# Exploring nanobody replacements against ribosomal protein uL24

The target is large ribosomal subunit protein uL24 from Bacteria candidate phyla.

Target sequence: MKIKKGDLVLVIKGKDRGKTGKVVSVNRAAGTVKIGGINVAKKHIRAGRGRGKSGGIVEVALPVDAAKVMFICPHCGNKPVKLGYKITKSGSKERICRVCRSTV

Starting nanobody, numbered sequentially along the chain: QVQLQESGGGLVQPGGSLRLSCAASGSDFDDSIVGWYRQVPGKERELVATISDGGNTFFADSARGRFTISRGNAKNTVYLQMNNLKPEDTAVYYCWSFSLDGDYRDTWGQGTQVTVSS

Predicted structure:
Amino acid sequence: MKIKKGDLVLVIKGKDRGKTGKVVSVNRAAGTVKIGGINVAKKHIRAGRGRGKSGGIVEVALPVDAAKVMFICPHCGNKPVKLGYKITKSGSKERICRVCRSTV
Amino acid sequence: QVQLQESGGGLVQPGGSLRLSCAASGSDFDDSIVGWYRQVPGKERELVATISDGGNTFFADSARGRFTISRGNAKNTVYLQMNNLKPEDTAVYYCWSFSLDGDYRDTWGQGTQVTVSS
């Protein structure tokens, strides 16, 4: 999976197509990400006992398949781009933007 | 072959409004995200606003609350309404289209100048 926590992403497929948000978590085993404000379910939370915790409706981000999102490159003016890798001299991989070729 | 044509740029006083239009020729905006970028000389082109074919919008922080984006009645037009314009909004504004049909290609217009000055 090329997508990382903290990335700004565009949803390119499915019901949330066209929405943009920040990745708040990744699940590499499932190949999914959670994105702030996207694929949200509303959950009723009961009031907590005596601790200042109030009940109400909260929003919970549900997982989105990473194949349905595309990275938005800050070095390309926040444009959706494809990602690649480059191999450093030490043999490690660095994630790059395929448009501007900056490490991201 | 798709071409994008911007119009509606010009000179406006601070606090004023402008409406930019973008029209596609040779195609329409189905299965696309369409929007506006802007560029100040010496700086990188930056996103202003986008709208999907499903009507979902996104705004850069600098535009949120002052600008709105809409699709026209014709499937080949998009509008950017810019209100309460400030001198820092001075830039060349580019229409941008991003295809969601599997190629994920973008297309740029030639740009229209917006100048906000007393």

All structures and binding outcomes here are computed predictions, and none has been measured.

## N56A

Problem: Suppose N56A were present in CDR2. Would the starting nanobody become a poorer binder?

Solution: No, it is predicted to be a better one. Both asparagine and alanine lie against target K19, so the amide appears dispensable, though the contacts do not explain the gain. This candidate becomes the reference, the design against which the next is compared.

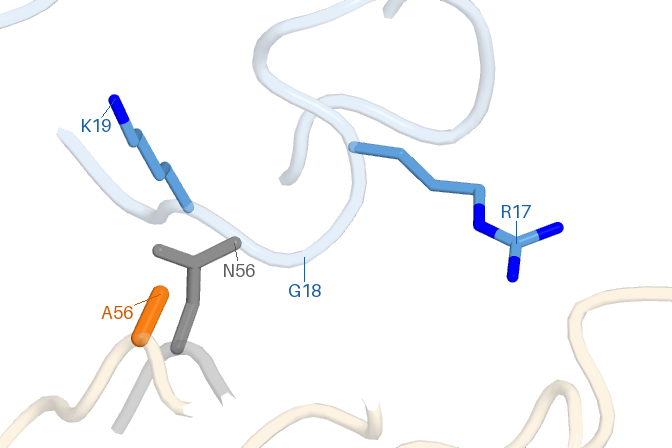
N56A beside target R17, G18 and K19, with the old side chain gray, the new one orange and target residues blue. Here and below, any dashes link polar atoms that lie close in one sampled model; the discussion ignores those that don't recur across predictions.

## D31E

Problem: Does D31E in CDR1 compromise recognition of the target?

Solution: No, predicted recognition is about the same. Binder D31 forms a salt bridge with target R17, whereas the longer glutamate only grazes it, suggesting that this bridge matters little. The reference keeps D31.

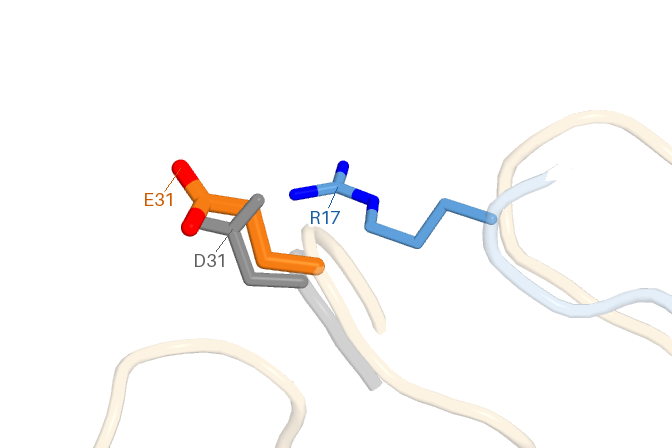
D31E with target R17.

## A56E

Problem: Does A56E in CDR2 reduce the binder's affinity?

Solution: No, predicted affinity rises greatly. Alanine rests against target K19, while glutamate only brushes K15, R17 and K19. Its negative charge may suit this basic patch even without a salt bridge.

The binder also shifts. Its framework residues E44 and R45 gain hydrogen bonds at target G77 and N78, respectively. Lost are the links from binder D31 to target R17, I33 to L10, and L47 to G77. The gain may therefore reflect the whole rearrangement. This candidate becomes the reference.

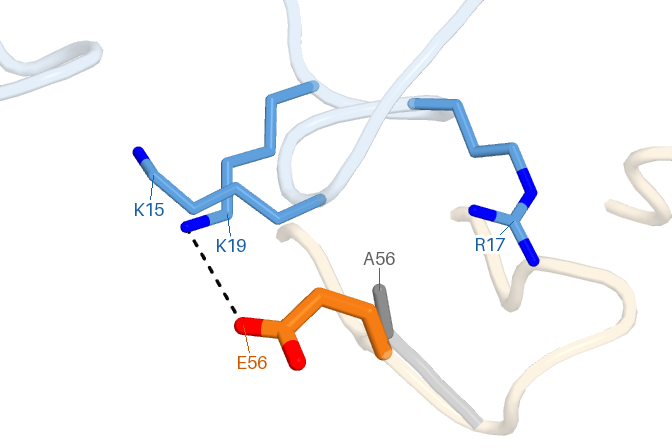
A56E with target K15, R17 and K19, the old binder overlaid on the new pose.

## G54R

Problem: Suppose G54R were present in CDR2. Would this nanobody become a poorer binder?

Solution: Yes, a poorer one in the prediction. Glycine scarcely reaches target R17. Arginine hydrogen-bonds to the backbone of target G14 and K15, but presses its positive charge close to R17, and repulsion may outweigh those bonds. The contact changes that accompanied A56E also largely reverse. G54 stays.

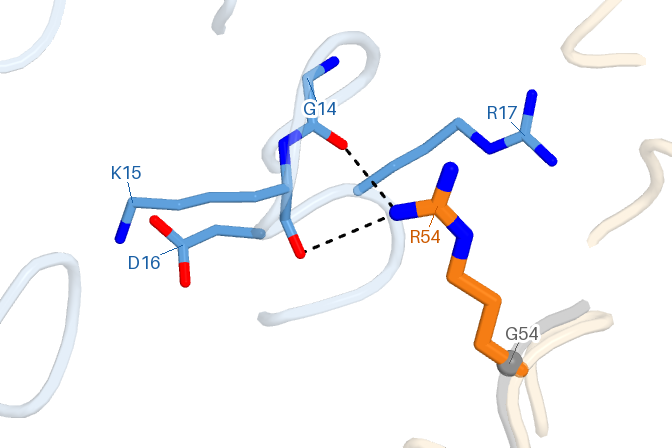
G54R with target G14, K15, D16 and R17, the old binder overlaid on the new pose.

## S52G

Problem: Does S52G in CDR2 compromise recognition?

Solution: Yes, predicted recognition is severely compromised. Binder S52 nestles against target R17, and with glycine the complex cannot be modelled reliably. Removing the side chain may both cost that contact and loosen the loop. S52 stays.

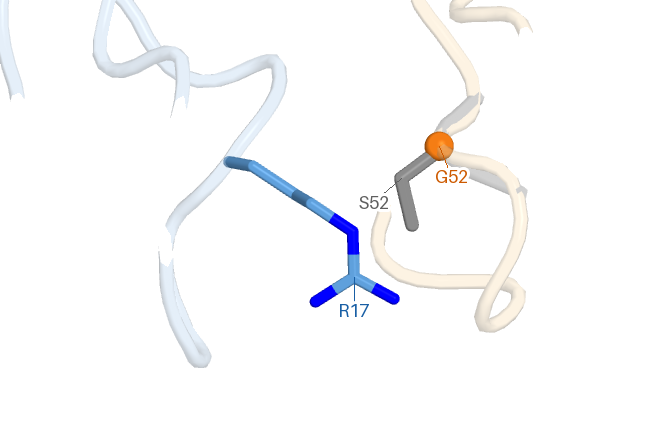
S52G with target R17, the variant overlaid on the earlier pose.

## D106Q

Problem: Does D106Q in CDR3 reduce affinity?

Solution: No, computed affinity increases. Aspartate forms a salt bridge with target K79. Glutamine instead leans on target P80 and hydrogen-bonds to its backbone, an exchange that may suit a longer, neutral amide. Binder I33 and F98 also gain contact with target R17 and I12, respectively, while binder Y104 loses target M70. This candidate becomes the reference.

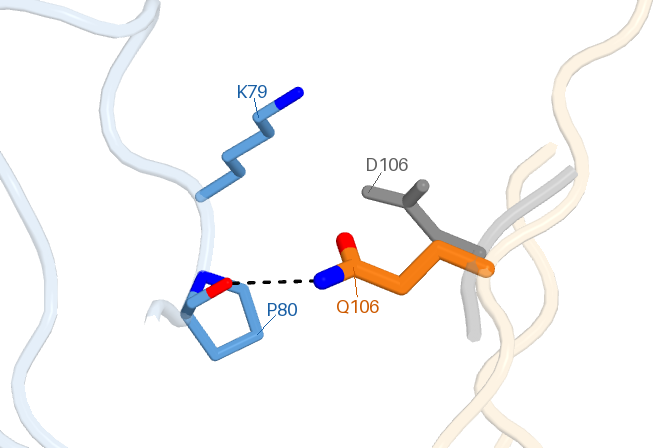
D106Q with target K79 and P80.

## S52G with Q106

Problem: Suppose S52G were made in the new reference. Would it become a poorer binder?

Solution: Yes, a far poorer one is predicted. Serine touches target R17, but glycine holds no lasting contact. Binder Y37 also loses its packing against target N78, and a new contact between binder W96 and target L10 apparently cannot compensate. S52 stays.

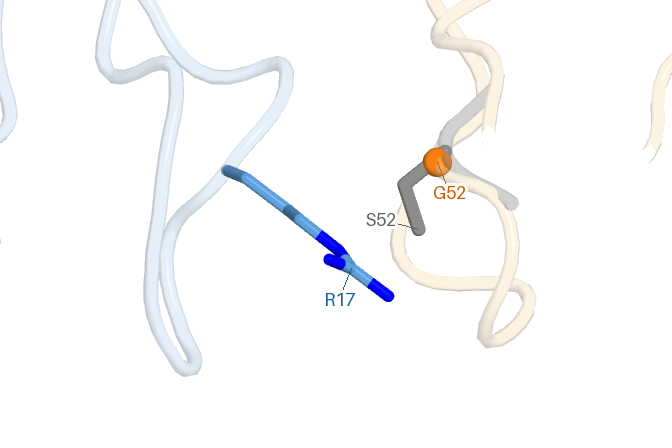
S52G with target R17.

## G54R with Q106

Problem: Does G54R compromise recognition now that the binder carries Q106?

Solution: Yes, predicted recognition suffers greatly. Where glycine only skims target R17, arginine again brings like charges together, this time without the backbone hydrogen bonds. Repulsion is a likely cause. The reference is unchanged.

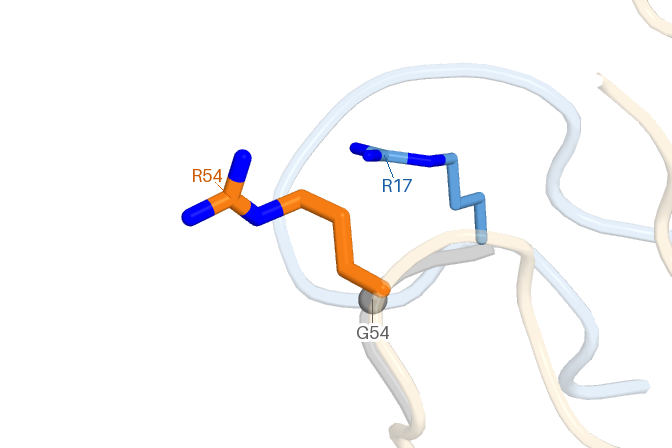
G54R with target R17.

## F98H

Problem: Does F98H in CDR3 reduce affinity?

Solution: Yes, predicted affinity falls sharply. Binder F98 sits against target L10, I12, M70 and P80, a hydrophobic patch. Histidine yields no dependable model of the complex, plausibly because its smaller, polar ring covers that patch poorly. F98 stays.

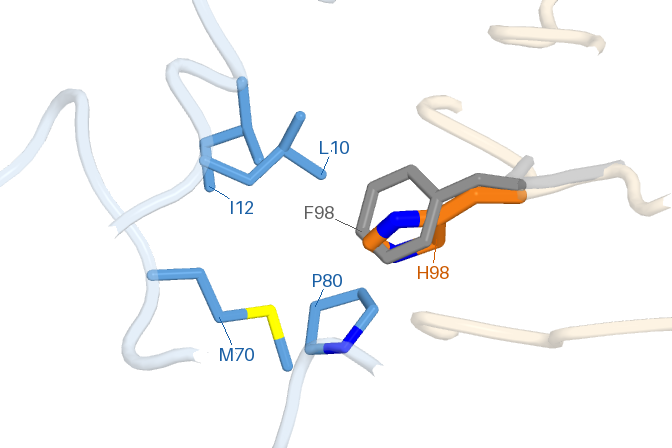
F98H with target L10, I12, M70 and P80, the variant overlaid on the earlier pose.

## D28T

Problem: Suppose D28T were present in CDR1. Would this nanobody become a poorer binder?

Solution: No, it is expected to be about as good as before. Neither residue keeps a contact with the target, which probably explains the tolerance. Binder L47 newly meets target T20, without evident benefit. The reference keeps D28.

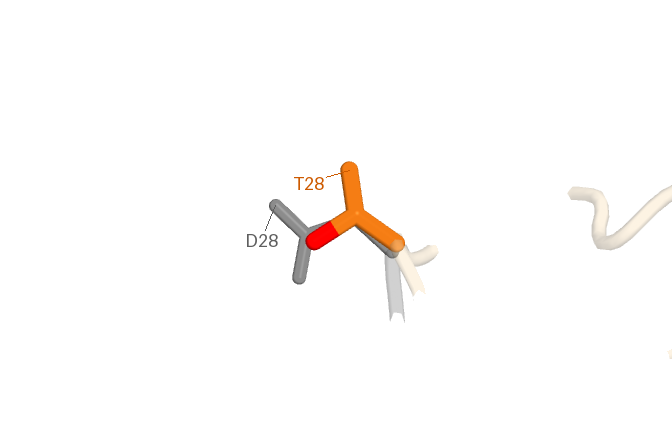
D28T, with no target residue near enough to draw.

## S52W

Problem: Does S52W in CDR2 compromise recognition?

Solution: Yes, modelled recognition is much worse. Tryptophan keeps serine's contact with target R17 and adds a hydrogen bond to its backbone, so the contacts do not explain the loss. The ring may be too bulky here. S52 stays.

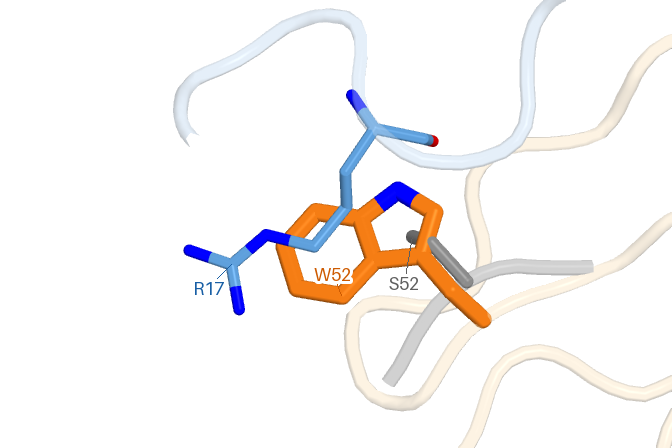
S52W with target R17.

## S52E

Problem: Does S52E in CDR2 reduce affinity?

Solution: Yes, predicted affinity drops steeply. An acid might seem a natural partner for target R17, which serine touches, yet no reliable binding arrangement emerges. Taken with glycine and tryptophan, this suggests that the position needs a small side chain more than a complementary charge. S52 stays.

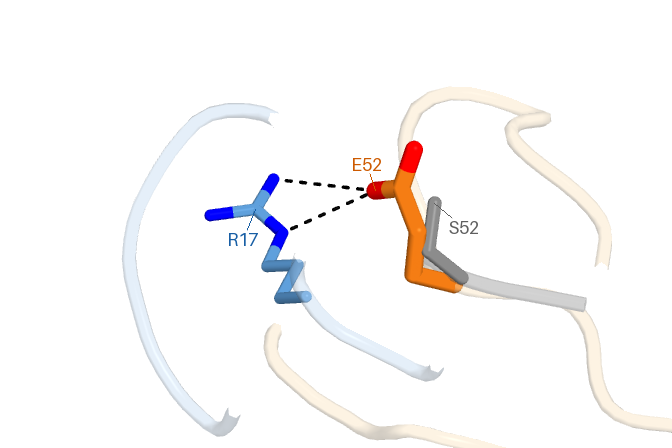
S52E with target R17.

## F58I

Problem: Suppose F58I were present in CDR2. Would this nanobody become a poorer binder?

Solution: Yes, it is predicted to be far poorer. Binder F58 lies across target K19 and T20, and isoleucine leaves the binder's placement uncertain. A branched hydrophobic side chain may be no substitute for a flat ring. F58 stays.

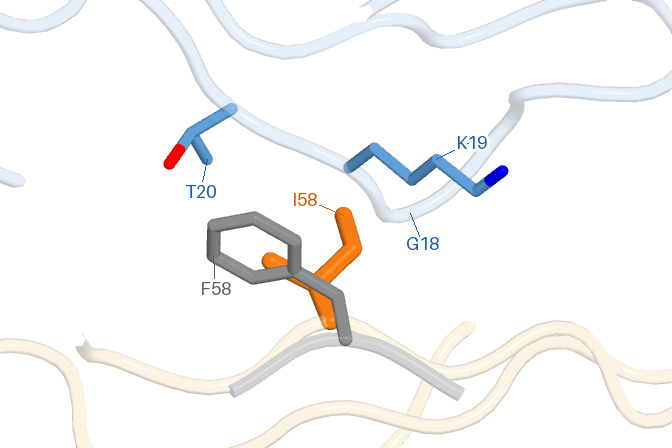
F58I with target G18, K19 and T20, the variant overlaid on the earlier pose.

## Y104L

Problem: Does Y104L in CDR3 compromise recognition?

Solution: Yes, predicted recognition deteriorates badly. Binder Y104 rests on target I12. Leucine is also capable of hydrophobic contact, but gives no trustworthy complex, so tyrosine's reach, ring or hydroxyl may matter. Y104 stays.

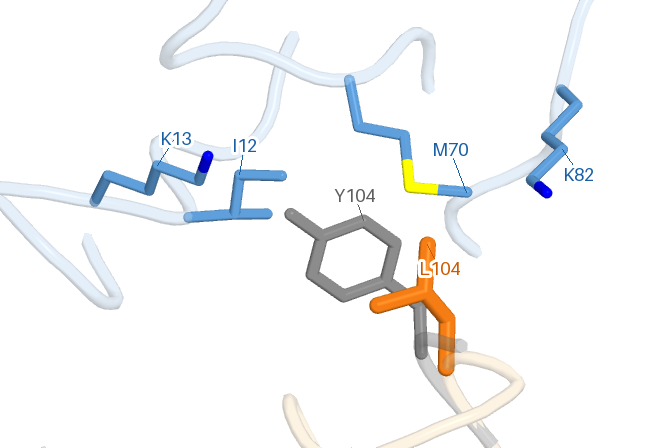
Y104L with target I12, K13, M70 and K82.

## F58E

Problem: Does F58E in CDR2 reduce affinity?

Solution: Yes, computed affinity decreases greatly, and the binder cannot be placed with confidence. Glutamate could in principle pair with target K19, but like isoleucine it lacks the ring that spans K19 and T20. Shape seems to count for more than charge here. F58 stays.

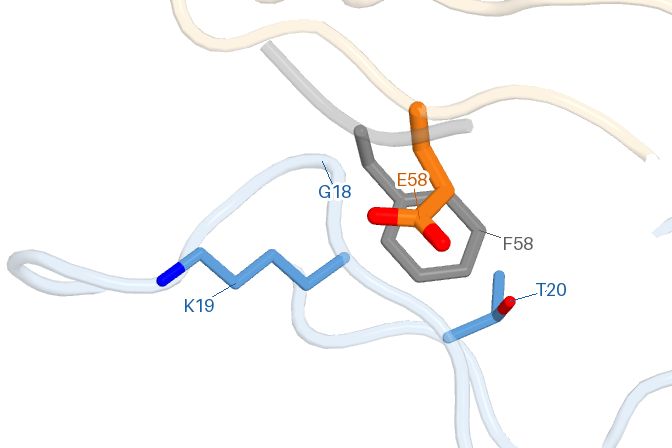
F58E with target G18, K19 and T20.

## I33E

Problem: Suppose I33E were present in CDR1. Would this nanobody become a poorer binder?

Solution: Yes, a much poorer one is expected. Binder I33 fits against target R17 and G18, and glutamate produces no convincing complex. Burying a charge in place of a nonpolar contact may cost more than the nearby arginine repays. I33 stays.

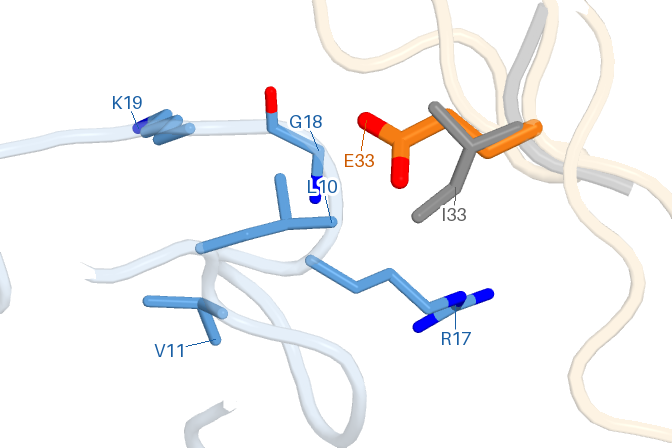
I33E with target L10, V11, R17, G18 and K19, the variant overlaid on the earlier pose.

## W96V

Problem: Does W96V in CDR3 compromise recognition?

Solution: Yes, predicted recognition is heavily compromised. Binder W96 meets target P80, a favorable pairing of aromatic ring and proline. With valine the bound position is uncertain, perhaps because so short a side chain leaves a gap. W96 stays.

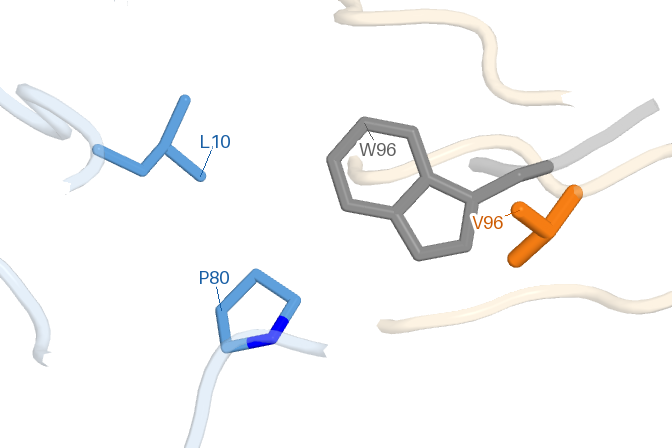
W96V with target L10 and P80.

## Q106E

Problem: Does Q106E in CDR3 reduce affinity?

Solution: Yes, predicted affinity is far lower, with no reliable model of the complex. Glutamine donates a hydrogen bond to the backbone of target P80, which the similarly sized glutamate cannot do when charged. Both acids fare worse than glutamine here, suggesting that the amide matters more than attraction to target K79. Q106 stays.

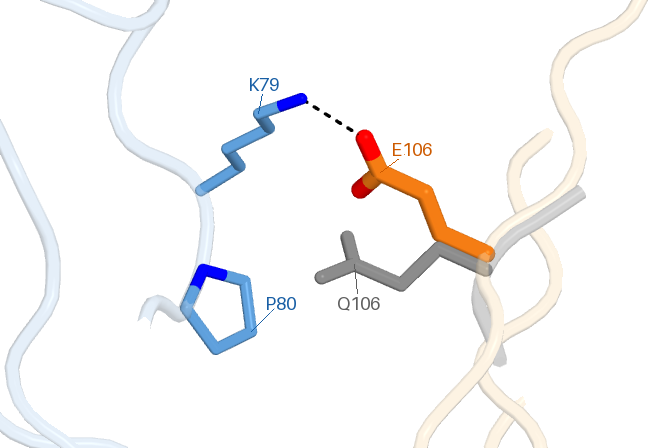
Q106E with target K79 and P80.

## The resulting design

The best design carries N56E, reached through alanine, and D106Q. It is predicted to bind far better than the starting nanobody, with a confidently modelled interface.

Final sequence: QVQLQESGGGLVQPGGSLRLSCAASGSDFDDSIVGWYRQVPGKERELVATISDGGETFFADSARGRFTISRGNAKNTVYLQMNNLKPEDTAVYYCWSFSLDGDYRQTWGQGTQVTVSS

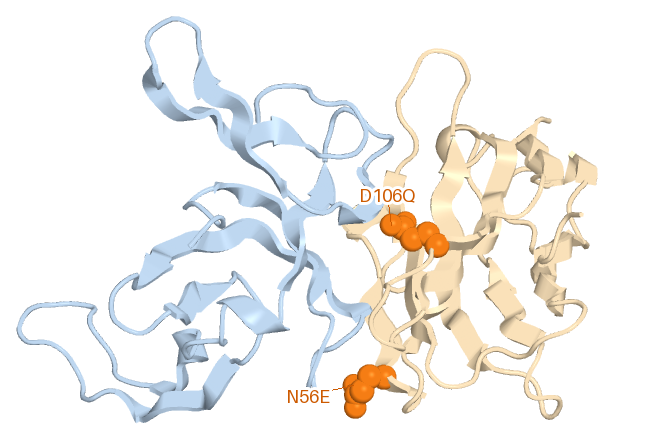
The final complex, with the target pale blue, the binder pale orange and side chains that differ from the start as orange spheres.

## What this target wants from a binder

The predictions favor aromatic cover for the target's hydrophobic patch: binder F98 over L10, I12, M70 and P80, with W96 against P80 and Y104 against I12. They also favor the ring of binder F58 across target K19 and T20.

Around target R17, the preferred binder residues are nonpolar I33, small S52 and G54 rather than arginine, with an acid at 56 near the basic patch. Binder D53 supplies a salt bridge to R17, though it was never varied.

Backbone hydrogen bonds complete the modelled interface. Binder Q106 offers a neutral amide to target P80, while the untested binder residues Y37, E44 and T50 bond to target N78, G77 and G18, respectively.

The predictions argue against replacing the contacting aromatics with smaller residues, swapping binder S52 for glycine or larger side chains, and placing a positive charge beside target R17. Although the target is rich in basic residues, they also disfavor acids at binder positions 33, 52, 58 and 106.